Computed changes to an 85-residue minibinder against a Salmonella phage tail protein

The target is a phage tail protein from Salmonella enterica, and the chain used here may be only one domain of it.

Target sequence: SPLTCTPALLNLLAYDRDISRFDGEPLELFRRRVAYAFVNARDAGSVEGFISIFERLGIGYVELLERQPGIDWDVIQVRVTDSQIATNTQLMIQIIRQYGRTCRRYQFEVITSEQ

The binder is a minibinder of 85 residues.

Starting binder sequence: GPEKLFVVELALVSEDGSTVTPVTFIVMVNGRARQARLVVESNNLDVALEGLEIGIETMQRAMAGEDVEALLEEFERRVLEVFNQ

Every structure and every binding effect described here comes from computation; none of it has been measured in a laboratory.

The site on the target has two parts. One is a helical face that includes Asp82, Ile85, Thr89, Gln90, Met92, Ile93, Ile96 and Arg97. The other is a strand running from Arg105 to Ile111, with Thr112 just beyond it. The surface is mixed: isoleucines and Phe108 offer greasy contact, while Arg97, Arg105 and Glu109 carry charge. In the starting model, the binder lays its third strand along the target strand, with backbone hydrogen bonds from Ala36, Leu38 and Val40 to target residues Thr112, Val110 and Phe108. The binder's first helix covers the rest, setting Leu45, Leu49, Leu52 and Ile56 against the nonpolar patch and Asp46 against Arg97. Each mutant below is compared with the incumbent, the best design up to that point.

The first mutant changes binder Ile56 to Leu, in the first helix. The outcome of Ile56 to Leu for engagement of the target is predicted to be a large loss, and the incumbent stays. Ile56 rests against target Ile85. With leucine, the model no longer places the binder reliably, so no new contacts can be read. Both side chains are nonpolar and similar in size, so the difference may lie in their shape, but the contacts alone don't settle it.

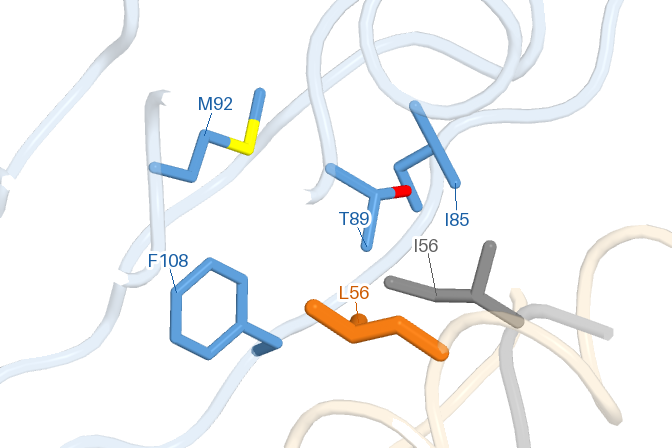
Close-up of binder Ile56 to Leu, old side chain gray and new one orange, with target residues Ile85, Thr89, Met92 and Phe108 in blue. Each close-up shows one of several predicted models, with close polar atoms joined by dashes; the text follows the consensus of the predictions, so the two can differ.

The next mutant carries two changes in the third strand, Ala36 to Asn and Val40 to Asp. When introduced into this binder, the pair is predicted to impair binding to the target severely, and neither change is kept. In the incumbent, Ala36 and Val40 pair through their backbones with target Thr112 and Phe108. The mutant has no trustworthy placement, so the fate of that pairing is unknown. Polar and charged side chains probably suit this strand less well than small nonpolar ones, but the two changes came together and can't be judged separately.

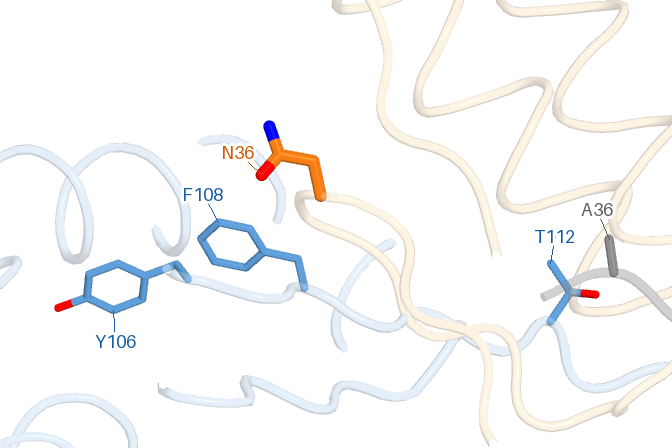
Close-up of binder Ala36 to Asn and Val40 to Asp, laid onto the earlier design's pose, with target residues Tyr106, Phe108 and Thr112.

Arg34 to Tyr comes next, at the start of the same strand. Against the incumbent, the Arg34 to Tyr mutant is predicted to lose heavily on affinity, and arginine remains. Arg34 lies against target Glu114, near the end of the target chain. Tyrosine gives up the positive charge beside that acid, a likely part of the loss, though the modelled complex is too uncertain to show what tyrosine does instead.

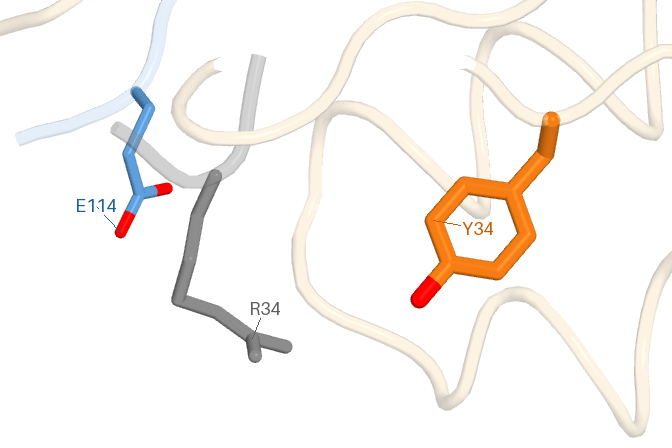
Close-up of binder Arg34 to Tyr, laid onto the earlier design's pose, with target residue Glu114.

At the far end of the strand, Ser42 is changed to Ile. The outcome of Ser42 to Ile for engagement of the target is a large predicted loss, and serine stays. Ser42 has only slight contact with target Arg105 and Tyr106. No dependable arrangement emerges for the isoleucine. A bulkier, nonpolar side chain may simply be a poor fit beside Arg105, where the surroundings are partly charged.

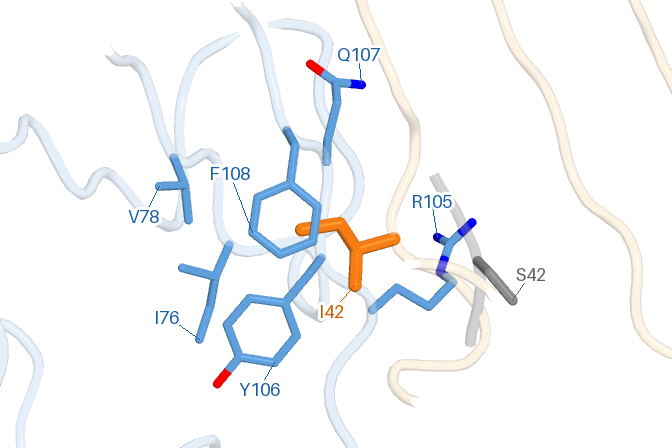
Close-up of binder Ser42 to Ile, laid onto the earlier design's pose, with target residues including Arg105, Tyr106 and Phe108.

The next change is Leu49 to Lys, in the middle of the helix. When introduced into this binder, Leu49 to Lys is predicted to impair binding to the target by a wide margin, and it is dropped. Leu49 touches target Ile96, Arg97 and Phe108. Lysine brings a positive charge towards Arg97, which is also positive, and repulsion is a reasonable suspicion. The mutant's own contacts can't be read with any confidence.

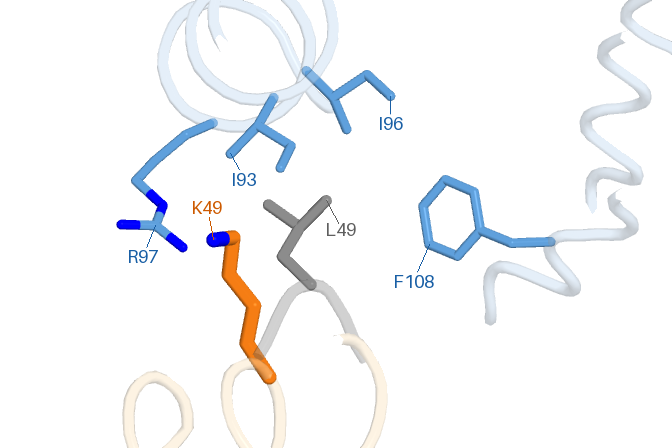
Close-up of binder Leu49 to Lys, laid onto the earlier design's pose, with target residues Ile93, Ile96, Arg97 and Phe108.

Thr21 to Ile moves attention to the second strand, away from the interface. Against the incumbent, the Thr21 to Ile mutant is predicted to win on affinity by a large margin, and it becomes the new incumbent. Neither the threonine nor the isoleucine has a lasting contact with the target, and the only recorded difference at the interface is that binder Arg37 no longer packs against target Glu109. The contacts therefore don't explain the gain. An indirect effect through the binder's own fold is possible, since isoleucine is at home in strands.

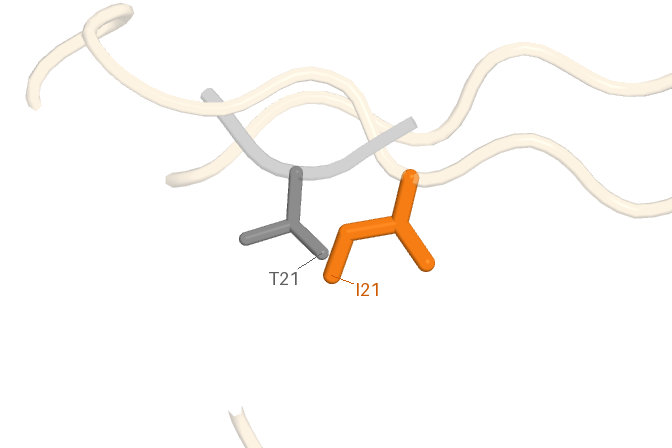
Close-up of binder Thr21 to Ile, with the old binder laid onto the new pose and no target residue close enough to be drawn.

Built on that design, the next mutant combines Gln35 to Glu with Ile56 to Leu. The outcome of this pair for engagement of the target is predicted to be a large loss, so both changes are discarded. Gln35 sits against target Ser113, and Ile56 now touches Ile85, Thr89 and Val110. The model can't settle on a position for the mutant. Ile56 to Leu also fared badly alone in the starting design, so it may contribute here, but the effect of the new negative charge at position 35 remains unresolved.

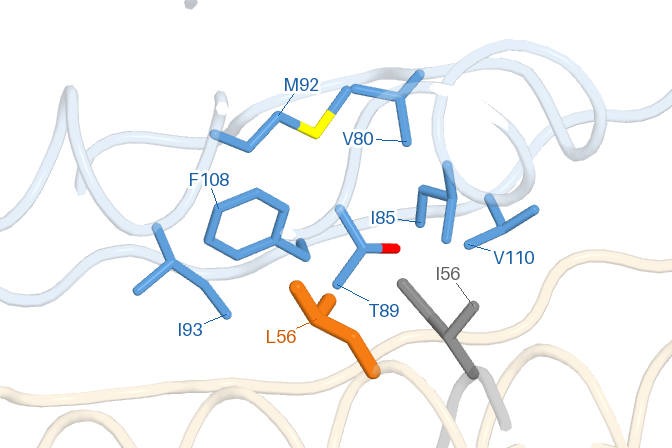
Close-up of binder Ile56 to Leu, with target residues including Ile85, Thr89, Phe108 and Val110.

Asp46 to Gly tests the beginning of the helix. When introduced into this binder, Asp46 to Gly is predicted to impair binding to the target strongly, and aspartate is retained. Asp46 forms a salt bridge with target Arg97. Glycine has no side chain with which to replace it, and the loss of that charge pair is the likeliest reason for the result, even though the mutant's placement is itself unreliable.

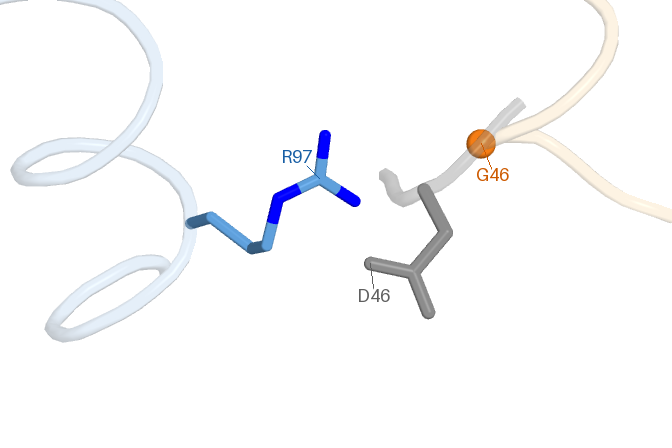
Close-up of binder Asp46 to Gly, laid onto the earlier design's pose, with target residue Arg97.

Two residues along, Ala48 is changed to Val. Against the incumbent, the Ala48 to Val mutant is expected to lose on affinity, and by a lot, so alanine stays. Ala48 lies against target Phe108. Valine is also nonpolar but larger, which suggests that room beside the phenylalanine is limited. Without a credible model of the mutant, that remains an inference.

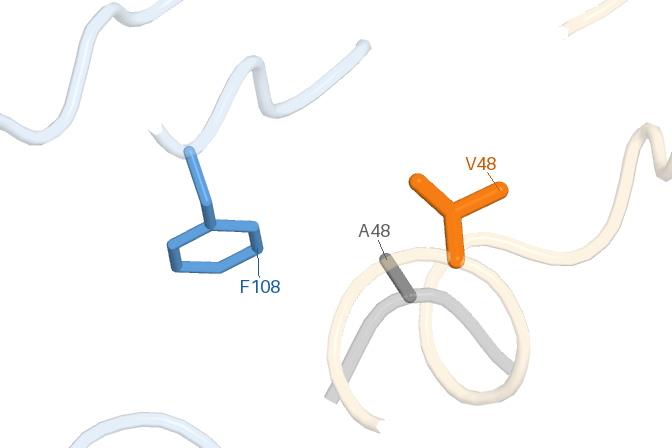
Close-up of binder Ala48 to Val, laid onto the earlier design's pose, with target residue Phe108.

Position 49 is then revisited with the opposite charge, Leu49 to Glu. The outcome of Leu49 to Glu for engagement of the target is a predicted improvement, clear though not among the largest, and the change is carried forward. The leucine had touched target Ile93, Ile96, Arg97 and Phe108. The glutamate keeps Ile93, adds Gln90 and forms a salt bridge with Arg97, giving up the contacts with Ile96 and Phe108. Nearby binder residues shift too: Leu45 gains Arg97 and loses Tyr106, Leu52 gains Thr89, and Glu53 trades a hydrogen bond to Gln90 and its contact with Ile93 for packing against Thr89. The new charge pair probably repays the lost greasy contact, and this fits the poor showing of lysine at the same position.

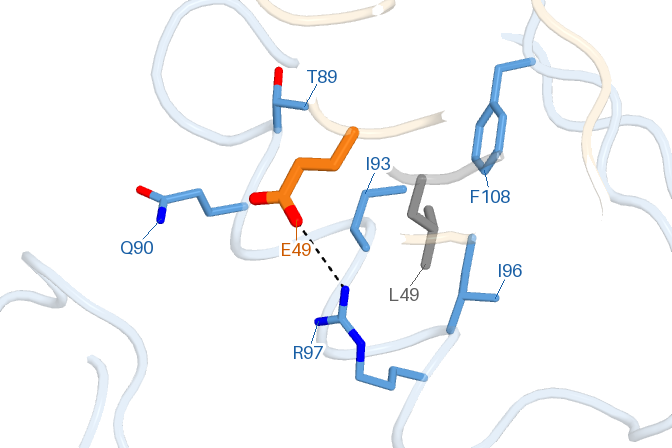
Close-up of binder Leu49 to Glu, with target residues Thr89, Gln90, Ile93, Ile96, Arg97 and Phe108.

Leu38 to Glu puts an acid into the middle of the third strand. When introduced into this binder, Leu38 to Glu is predicted to impair binding to the target greatly, and it is rejected. Leu38 pairs with target Val110 through the backbone and also packs against it. A charged side chain is a poor match for valine, which may account for the loss. The mutant's pose is too doubtful to say whether the backbone pairing survives.

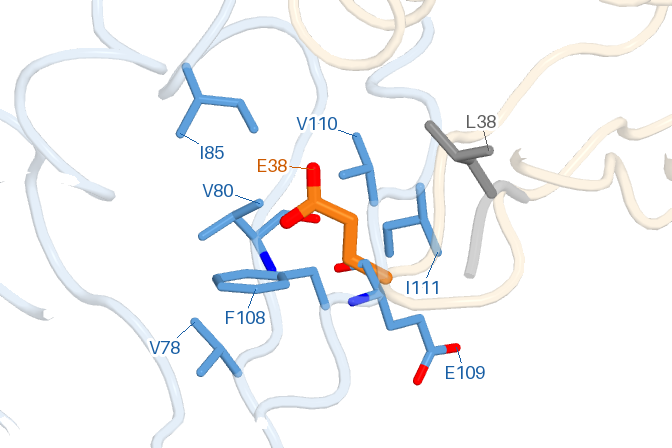
Close-up of binder Leu38 to Glu, laid onto the earlier design's pose, with target residues including Ile85, Phe108, Glu109 and Val110.

The next mutant makes two changes in the helix, Gly51 to Leu and Glu53 to Gln. Against the incumbent, this double mutant is predicted to win on affinity by a clear margin, and both changes are carried forward. Position 51 has no lasting target contact before or after, and position 53 packs against target Thr89 in both versions. The contacts thus offer no explanation. Leucine favors a helix more than glycine does, so a steadier helix is one possibility, but the two changes were never separated.

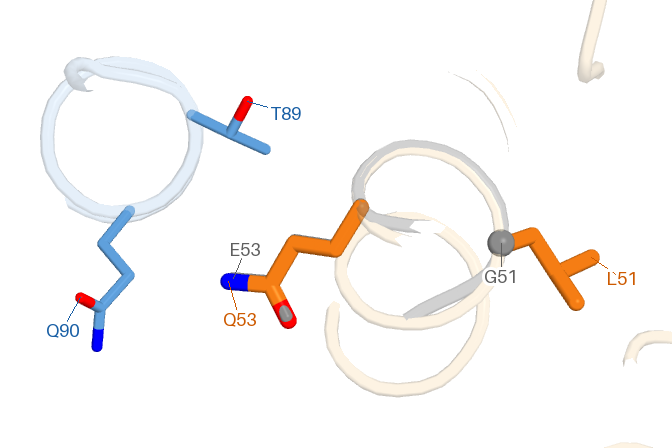
Close-up of binder Gly51 to Leu and Glu53 to Gln, with target residues Thr89 and Gln90.

Arg34 to Ser and Leu52 to Tyr are then introduced together. The outcome of this pair for engagement of the target is predicted to be a large loss, and the incumbent stands. Arg34 has no steady target contact in this design, whereas Leu52 packs against target Thr89 and Phe108. The bulkier, more polar tyrosine may fit poorly there, but no firm complex is predicted and the serine could also share the blame.

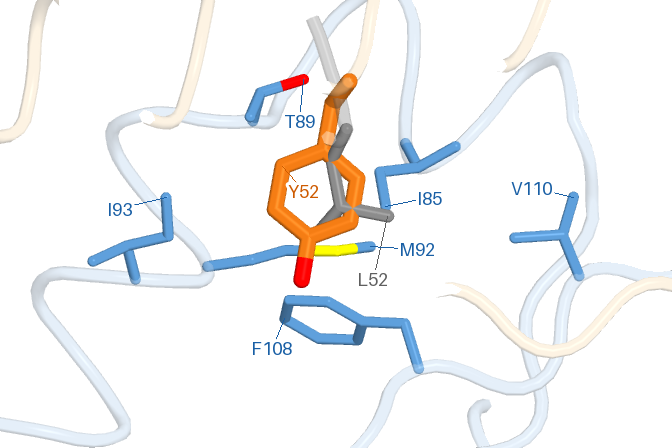
Close-up of binder Leu52 to Tyr, with target residues including Ile85, Thr89, Ile93 and Phe108.

Glu41 to Lys reverses a charge near the end of the third strand. When introduced into this binder, Glu41 to Lys is predicted to impair binding to the target by a large margin, so glutamate remains. Glu41 makes a salt bridge with target Arg105, a hydrogen bond to Gln107, and packing contacts with Val75 and Gln107. Lysine would set like charge against Arg105, the most probable source of trouble, although its actual position can't be trusted.

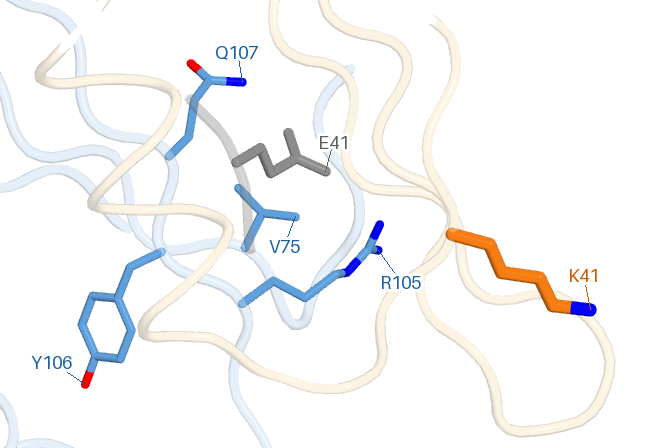
Close-up of binder Glu41 to Lys, laid onto the earlier design's pose, with target residues Val75, Arg105, Tyr106 and Gln107.

Val39 to Pro follows, in the same strand. Against the incumbent, the Val39 to Pro mutant is predicted to lose badly on affinity, and valine is kept. Val39 packs against target Gln107 and Glu109. Proline is poorly suited to the interior of a strand, so it may disturb the neighbors that pair with the target. The model yields no secure pose in which to check this.

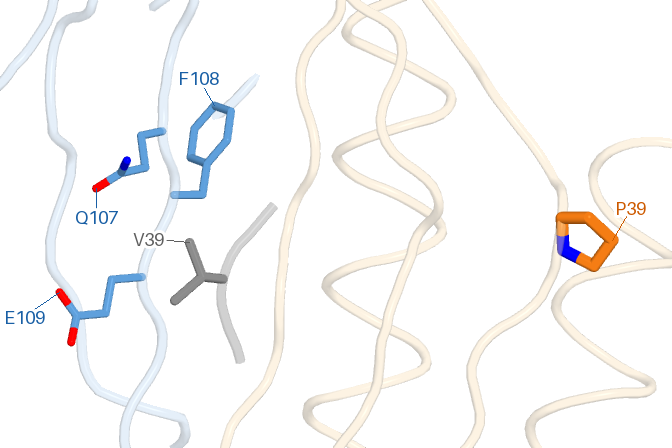
Close-up of binder Val39 to Pro, laid onto the earlier design's pose, with target residues Gln107, Phe108 and Glu109.

The last mutant joins Leu45 to Tyr with Leu52 to His. The outcome of the pair for engagement of the target is a large predicted loss, and neither change is adopted. Leu45 packs against target Ile93, Ile96, Arg97 and Phe108, and Leu52 against Thr89 and Phe108. Both replacements are more polar than leucine, which may weaken this largely nonpolar contact. Their separate effects are unknown, and the pose is again unreliable.

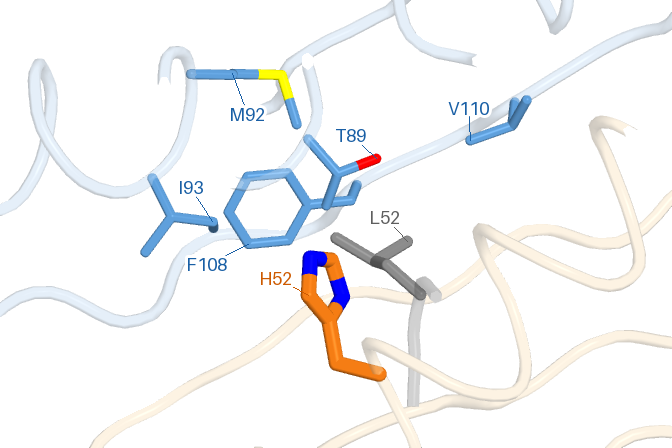
Close-up of binder Leu52 to His, laid onto the earlier design's pose, with target residues including Thr89, Ile93, Phe108 and Val110.

The best design overall is therefore the one carrying Thr21 to Ile, Leu49 to Glu, Gly51 to Leu and Glu53 to Gln. It is predicted to bind far better than the starting design, and its modelled interface is a confident one.

Final binder sequence: GPEKLFVVELALVSEDGSTVIPVTFIVMVNGRARQARLVVESNNLDVAEELLQIGIETMQRAMAGEDVEALLEEFERRVLEVFNQ

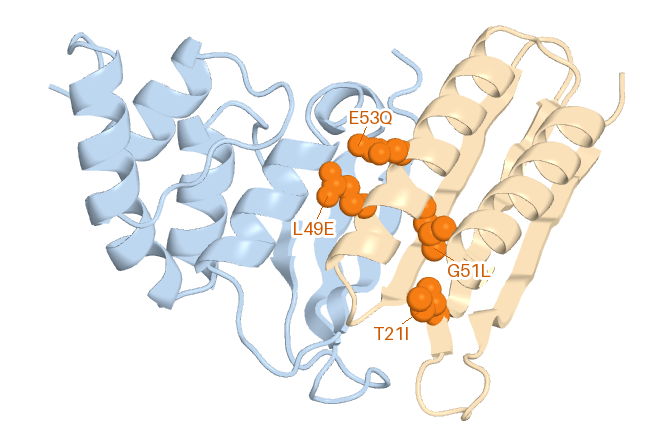
The whole final complex, target pale blue and binder pale orange, with the side chains that differ from the start shown as orange spheres.

What the predictions favor for this target is a strand and a helix working together. In the strand, Ala36, Leu38 and Val40 pair by backbone with target Thr112, Val110 and Phe108. Position 38 favors nonpolar leucine over glutamate, and position 39 favors valine over proline. Asparagine at 36 and aspartate at 40 are best avoided as a pair, since neither was tested alone. Small, polar Ser42 is preferred to isoleucine.

Charge needs to match the target's own. Near target Arg97, the helix wants acids: Asp46 should stay, and position 49 gains from glutamate but suffers with lysine. Near target Arg105, Glu41 is favored over lysine. Arg34 is preferred to tyrosine, while the case against serine there is clouded by the change made with it.

Around Phe108, the helix wants nonpolar side chains of the right size. Alanine at 48 is favored over the larger valine, and isoleucine at 56 over leucine. Leucines at 45 and 52 look worth keeping, although every replacement tried there came with another change. Arg37, Asn43, Met59 and Met63 also touch the target in the final model, but none was varied, so their importance is untested. Finally, Thr21 to Ile, and the joint change at 51 and 53, are reminders that predicted gains can arise without any new contact with the target.